A nanobody against a Nevskia phage tail tube protein

The binder covers a surface of the Nevskia phage tail tube protein made mostly of beta strands, with a few adjoining loops and a mix of hydrophobic, small polar and acidic side chains. Nothing here has been assayed: structures and effects on binding alike are model predictions.

Target: MAKKILGRATIKFDGRTVLSKKGSTLDPGGVARTPVVGSRSVHGFTEELTACSLDVKITQTDEIALEEIRAIEDATIVFEGDDGVSYVITGAFSTTTPKLAETEGEISATFSGTSCDRV

Starting nanobody: EVQLQASGGGLVQAGGSLRLSCAASGRTRRILFVAWFRQAPGKEREFVTAIQWGGDGTSYTDSVKGRFTISRDNAKNTVYLEMNSLKPEDTAVYYCATPELGEPRVNASLENWAYWGQGTQVTVSS

Modelled complex:
């Protein structure tokens, strides 16, 4: 099941706290089976493993540099889903180069973590 | 970058057991998955099993379910493959692999897997 969950993240690293915008997304990961169209696996499905993956939107401020976001290697992230379910991601690290959206003043960043647990 | 070292292969009689190890070194913090593949003579390399590094997610090809168990020891940066009830059909060179570091999604397809260890030979005699 590769369904993304809409919500907001609180990212804690190096004694700092950064709050994402609403509309950030979490894929909590796990094992999923996907039907194979036009070919067959042994069971008529393929299995996927997915790691916890978090896409965040962060308002650009003078206090937050793109380099600081990119350099995150061990953060704790609390993700509060719009569905009322919260997740804690530990050992979180940046997985892509953060990008600044010039017209919106918004930093886009992607994280994964060494664990991703439902609270 | 990341280096993988597979070991533990050998010759075993049918019905026997072996334990393979895949030790990771280098920049291991961003490993999210490890898989075992195998290649028998004259055949394509095929998926055997994979494990999620930071959780309990595992996937197995059907021919090994119930006989093979993948596990991990993150403190040692090592993944293990316990192979029980071995059959002559399991004879192959076994490889461990990881996807591009930070890749959040994998399946059995070879293109998902970017870094490969040297293989270790498993031979199962009848």

Numbering runs sequentially along each chain, without an antibody scheme. Replacements are always in the binder, and each trial is compared with the parent, the best design so far.

The first trial is L32Q in CDR1, where leucine rests on target A51 and F93. It may leave the binder about as potent as the parent, and is not kept. Glutamine retains F93 and hydrogen-bonds to target S112, while binder R105 loses target E48, so gains and losses perhaps cancel.

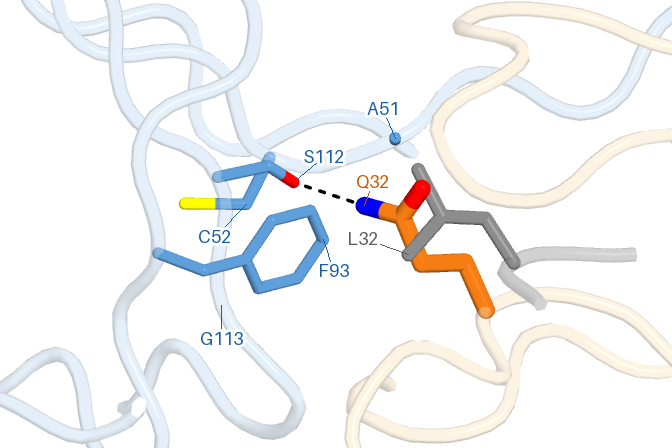
L32Q beside target A51, F93 and S112, with the old side chain gray, the new one orange and target residues blue. Dashes in these pictures mark polar contacts in a single prediction; the description keeps to bonds found in a majority of the models.

Next come R30F, F33W and V106L together. R30 contacts target F93 and the S94 backbone, F33 lies across target L49, T50 and A51, and V106 in CDR3 pairs its backbone with L49. Predicted association deteriorates sharply. No reliable pose emerges, and the blame cannot be apportioned.

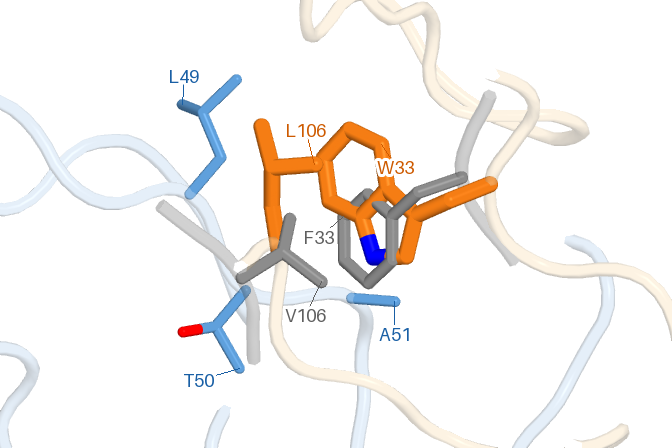
F33W and V106L beside target L49, T50 and A51.

V106I alone adds a methylene at the residue paired with target L49. The variant is predicted to bind more loosely, and its placement is uncertain. Isoleucine could make the same backbone bond, so its bulk may be the difficulty.

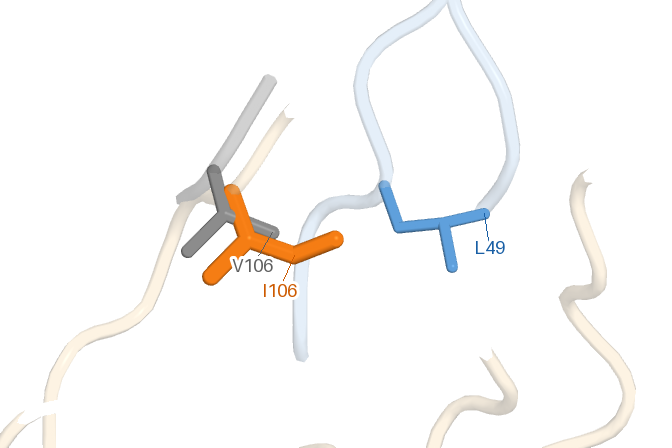
V106I beside target L49.

F33Y puts a hydroxyl on the ring covering target L49 to A51. This greatly weakens predicted binding and leaves no trustworthy pose. Burying a polar group here may be costly.

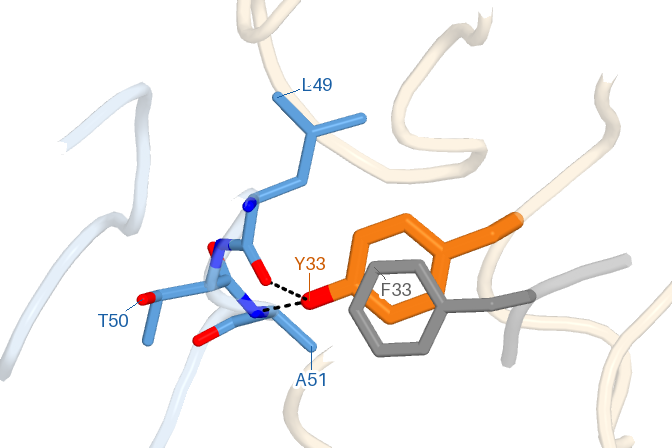
F33Y beside target L49, T50 and A51.

V106K brings a long, charged side chain to the backbone pairing with target L49. The modelled complex is strongly destabilized, with no dependable pose. Lysine plausibly suits the hydrophobic neighborhood poorly.

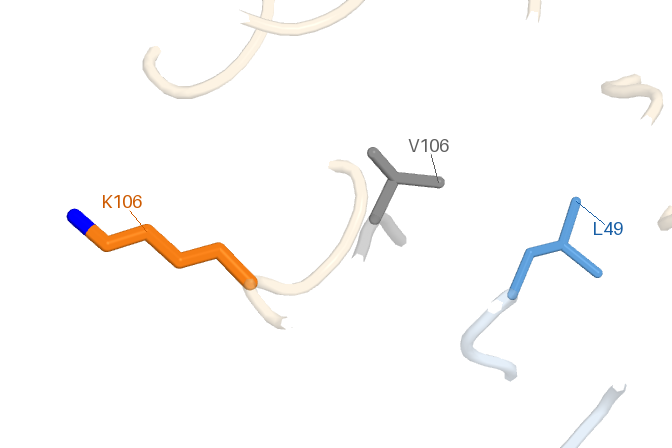
V106K beside target L49, with the variant laid onto the parent's pose.

L32R with V106I alters the leucine on target A51 and F93 and the valine paired with L49. The pair may render the binder less potent, and the pose is unresolved. V106I already does that alone, so we learn little about arginine.

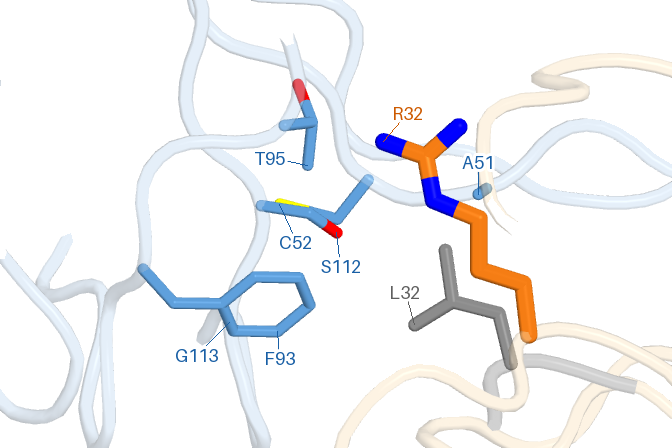
L32R near target A51, F93 and S112.

G57L adds a side chain in CDR2, where glycine only grazes target V31 and L49. Predicted association improves, and this becomes the parent. Leucine packs against target G30, and binder V106 now packs on L49. The added hydrophobic bulk probably fills space that glycine leaves empty.

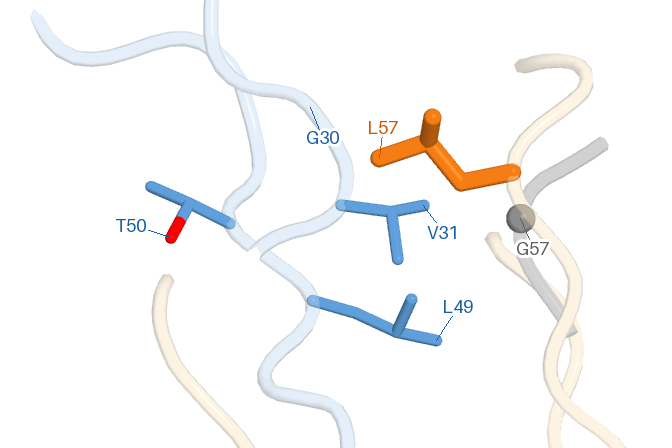
G57L near target G30, V31 and L49.

I51M and T58A also lie in CDR2. I51 has no persistent target contact, and T58 brushes target V31, E47 and L49. The variant is expected to bind more tightly, and both replacements carry forward. Each only skims L49, but binder Q52 now packs on target T114 and binder L57 on L49, suggesting that the loop settles differently.

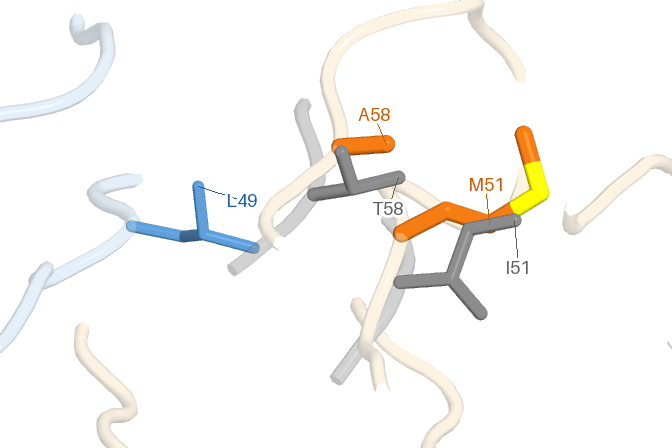
T58A and I51M near target L49.

F33Y returns on this parent, where phenylalanine still covers target L49 to A51. It weakens predicted binding. Tyrosine keeps the packing and hydrogen-bonds to that stretch of backbone, while binder Q52 loses target T114. The new bonds may not repay the cost of desolvating and accommodating the hydroxyl.

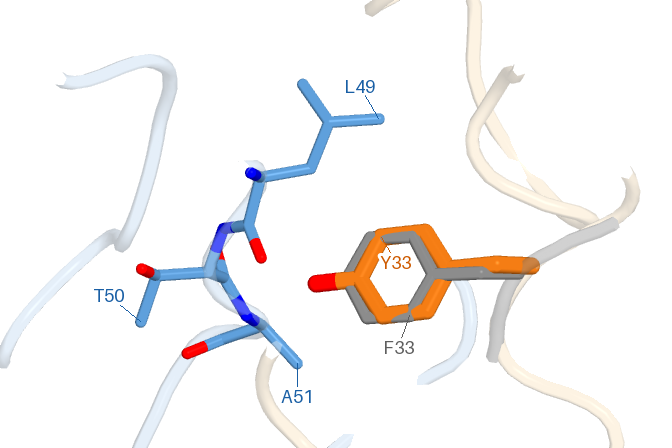
F33Y against target L49, T50 and A51.

The next trial combines M51I, L57N and N107T. M51 skims target L49, L57 sits on target G30, V31 and L49, and N107 brushes target E47 and E48. The modelled complex is destabilized. T107 packs on E48, but N57 holds only V31, and binder Q52 loses target T114. Reduced hydrophobic cover is a plausible cause, though not isolated.

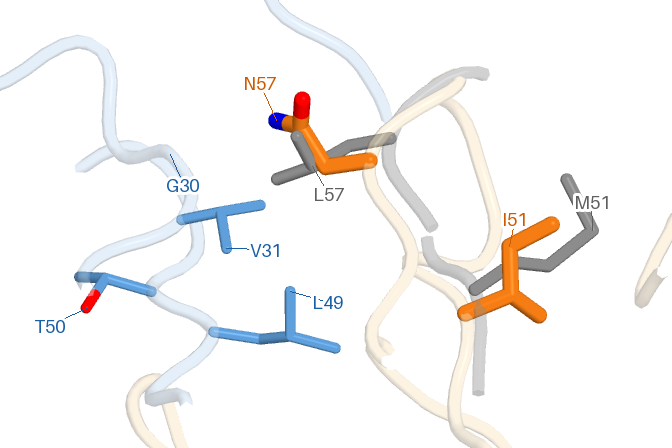
L57N and M51I near target G30, V31 and L49.

L32Q now comes with G102A and E103T in CDR3. L32 packs on target F93, G113 and T114, G102 grazes F93, and E103 has no lasting contact. The trio may render the binder more potent, and becomes the parent. Q32 keeps F93 and hydrogen-bonds to target S112 and the G113 backbone, A102 packs on F93, and T103 stays clear. Better coverage around F93 could explain it, but L32Q alone was neutral earlier, and no single replacement can take the credit.

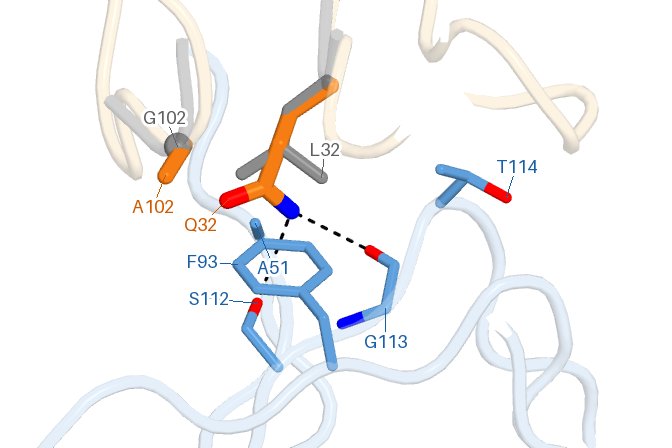
L32Q and G102A near target F93, S112 and G113.

R105L replaces an arginine that lies along target E48 and T50, salt-bridging the first and hydrogen-bonding the second. Predicted association deteriorates markedly. Leucine packs on target L49 instead, and binder A102 loses target F93. This polar patch probably needs a polar partner.

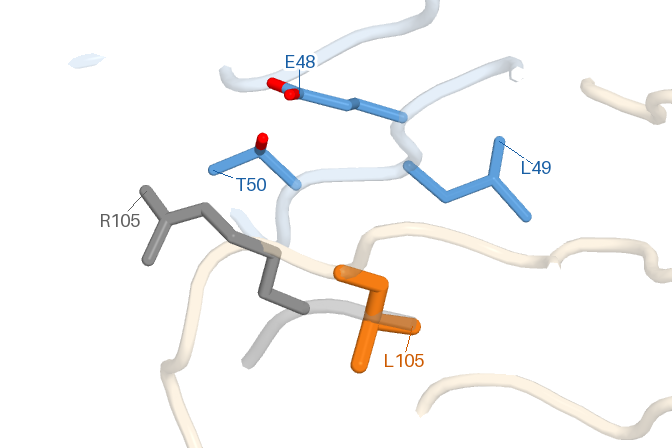
R105L beside target E48, L49 and T50.

P104Y changes the proline whose backbone pairs with target A51. The variant is predicted to bind more loosely. Tyrosine keeps the pairing, packs on target T50, A51 and S53, and hydrogen-bonds to target D27. These contacts do not explain the loss; perhaps proline's rigidity matters more.

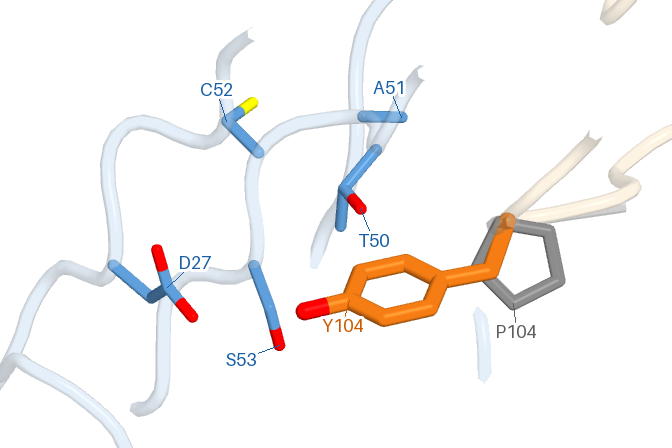
P104Y near target D27, T50, A51 and S53.

L57A and N107A trim the leucine on target G30, V31 and L49 and an asparagine skirting target T46 to E48. Together they weaken predicted binding. A57 reaches only G30, A107 makes little contact, and binder V106 stops packing on L49. Despite gains elsewhere, thinner cover over L49 again seems a likely cause.

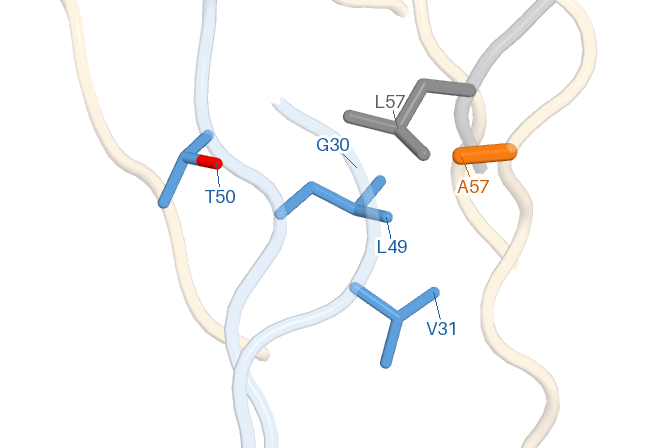
L57A near target G30, V31 and L49.

R29Y and F33I change CDR1, where R29 salt-bridges target D74 and F33 spans target L49 to A51. The modelled complex is severely destabilized, and no convincing pose remains. Losing either the charge or the flat ring could be responsible.

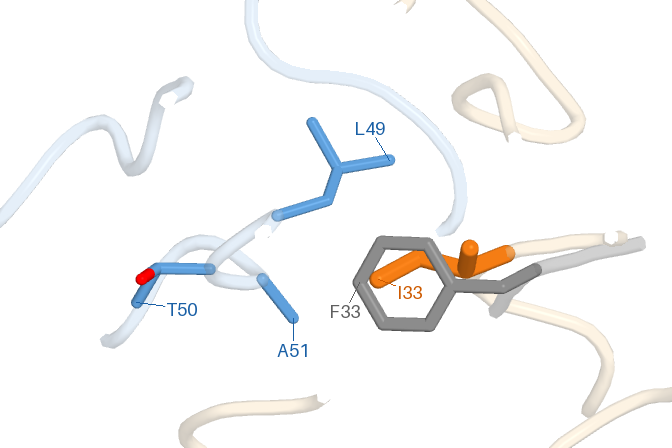
F33I beside target L49, T50 and A51.

L101P alters a CDR3 residue with no sustained target contact. It may render the binder more potent, and is carried forward. Proline makes no steady contact either, and binder R29 stops packing on target D74, so the contacts offer no explanation. Proline might stiffen the loop in its bound shape.

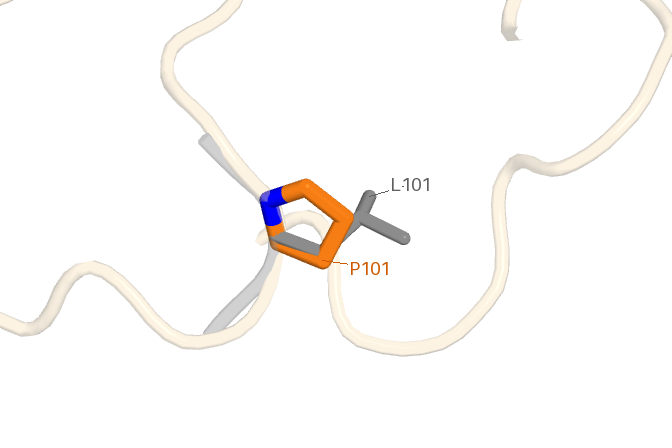
L101P, with no target residue close enough to be drawn.

Q32L and R105S replace the glutamine engaging target F93, S112 and G113 and the arginine lying on target E48 and T50. Predicted association deteriorates. Leucine packs on target F93, G113 and T114 without hydrogen bonds, serine keeps the arginine's partners and hydrogen-bonds to E48, and binder W53 loses T114. The lost glutamine bonds or the lost positive charge could each contribute.

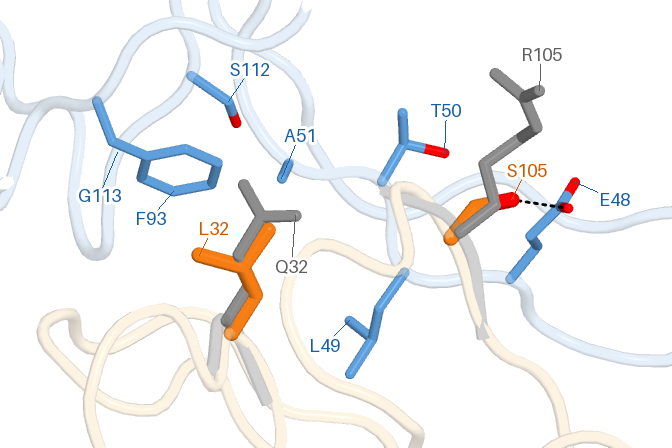
Q32L and R105S near target E48, T50, F93, S112 and G113.

M51A, P104R and V106E change the methionine skimming target L49, the proline paired with target A51, and the valine that both pairs with and packs on L49. The variant is predicted to bind far more loosely. A51 of the binder still skims L49 and R104 salt-bridges target D27, but both backbone pairings vanish, and binder R105 leaves target E48 and T50. E106 merely brushes target T46 to E48, where like charges may repel. CDR3 appears to shift, though the cause is not isolated.

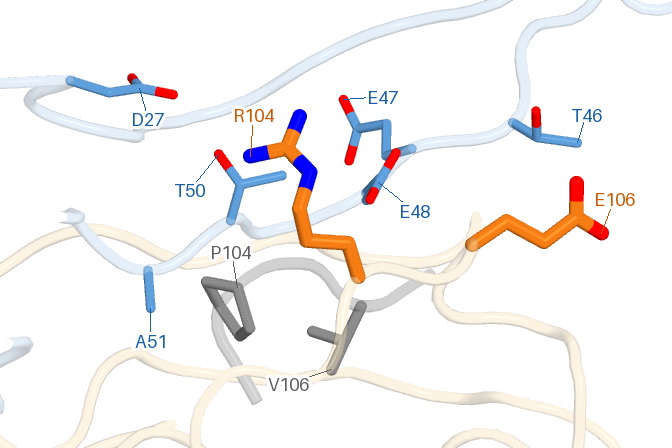
P104R and V106E near target D27, E47, E48 and A51, with the parent laid onto the new pose.

The best design carries L32Q, I51M, G57L, T58A, L101P, G102A and E103T. It is predicted to bind far better than the start, with a confidently modelled interface.

Final nanobody: EVQLQASGGGLVQAGGSLRLSCAASGRTRRIQFVAWFRQAPGKEREFVTAMQWGGDLASYTDSVKGRFTISRDNAKNTVYLEMNSLKPEDTAVYYCATPEPATPRVNASLENWAYWGQGTQVTVSS

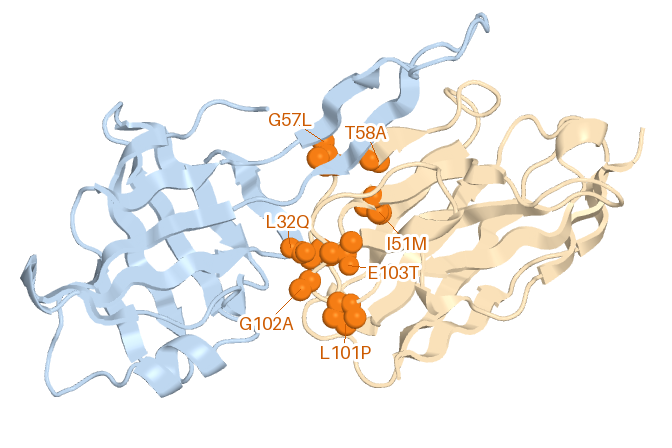
The final complex, with the target pale blue, the binder pale orange and side chains differing from the start as orange spheres.

The predictions favor a binder built around target E47 to A51. Binder P104 and V106 pair with that backbone, F33 lays an unsubstituted ring across it, and the hydrophobic L57 covers target G30, V31 and L49. Polar side chains suit the polar positions, with binder S59 bonding to target E47 and R105 lying over E48 and T50. Around target F93, the favored combination is binder R30, a small A102 and a hydrogen-bonding Q32, while binder W53 and G54 hold target T114. Proline is preferred to leucine at binder 101.

The predictions disfavor larger or charged residues at binder 106, tyrosine at 33 or 104 and leucine at 105. Designs that shorten 57 also fare worse, though always with other replacements alongside. Extra hydrogen bonds and salt bridges do not by themselves improve predicted binding here.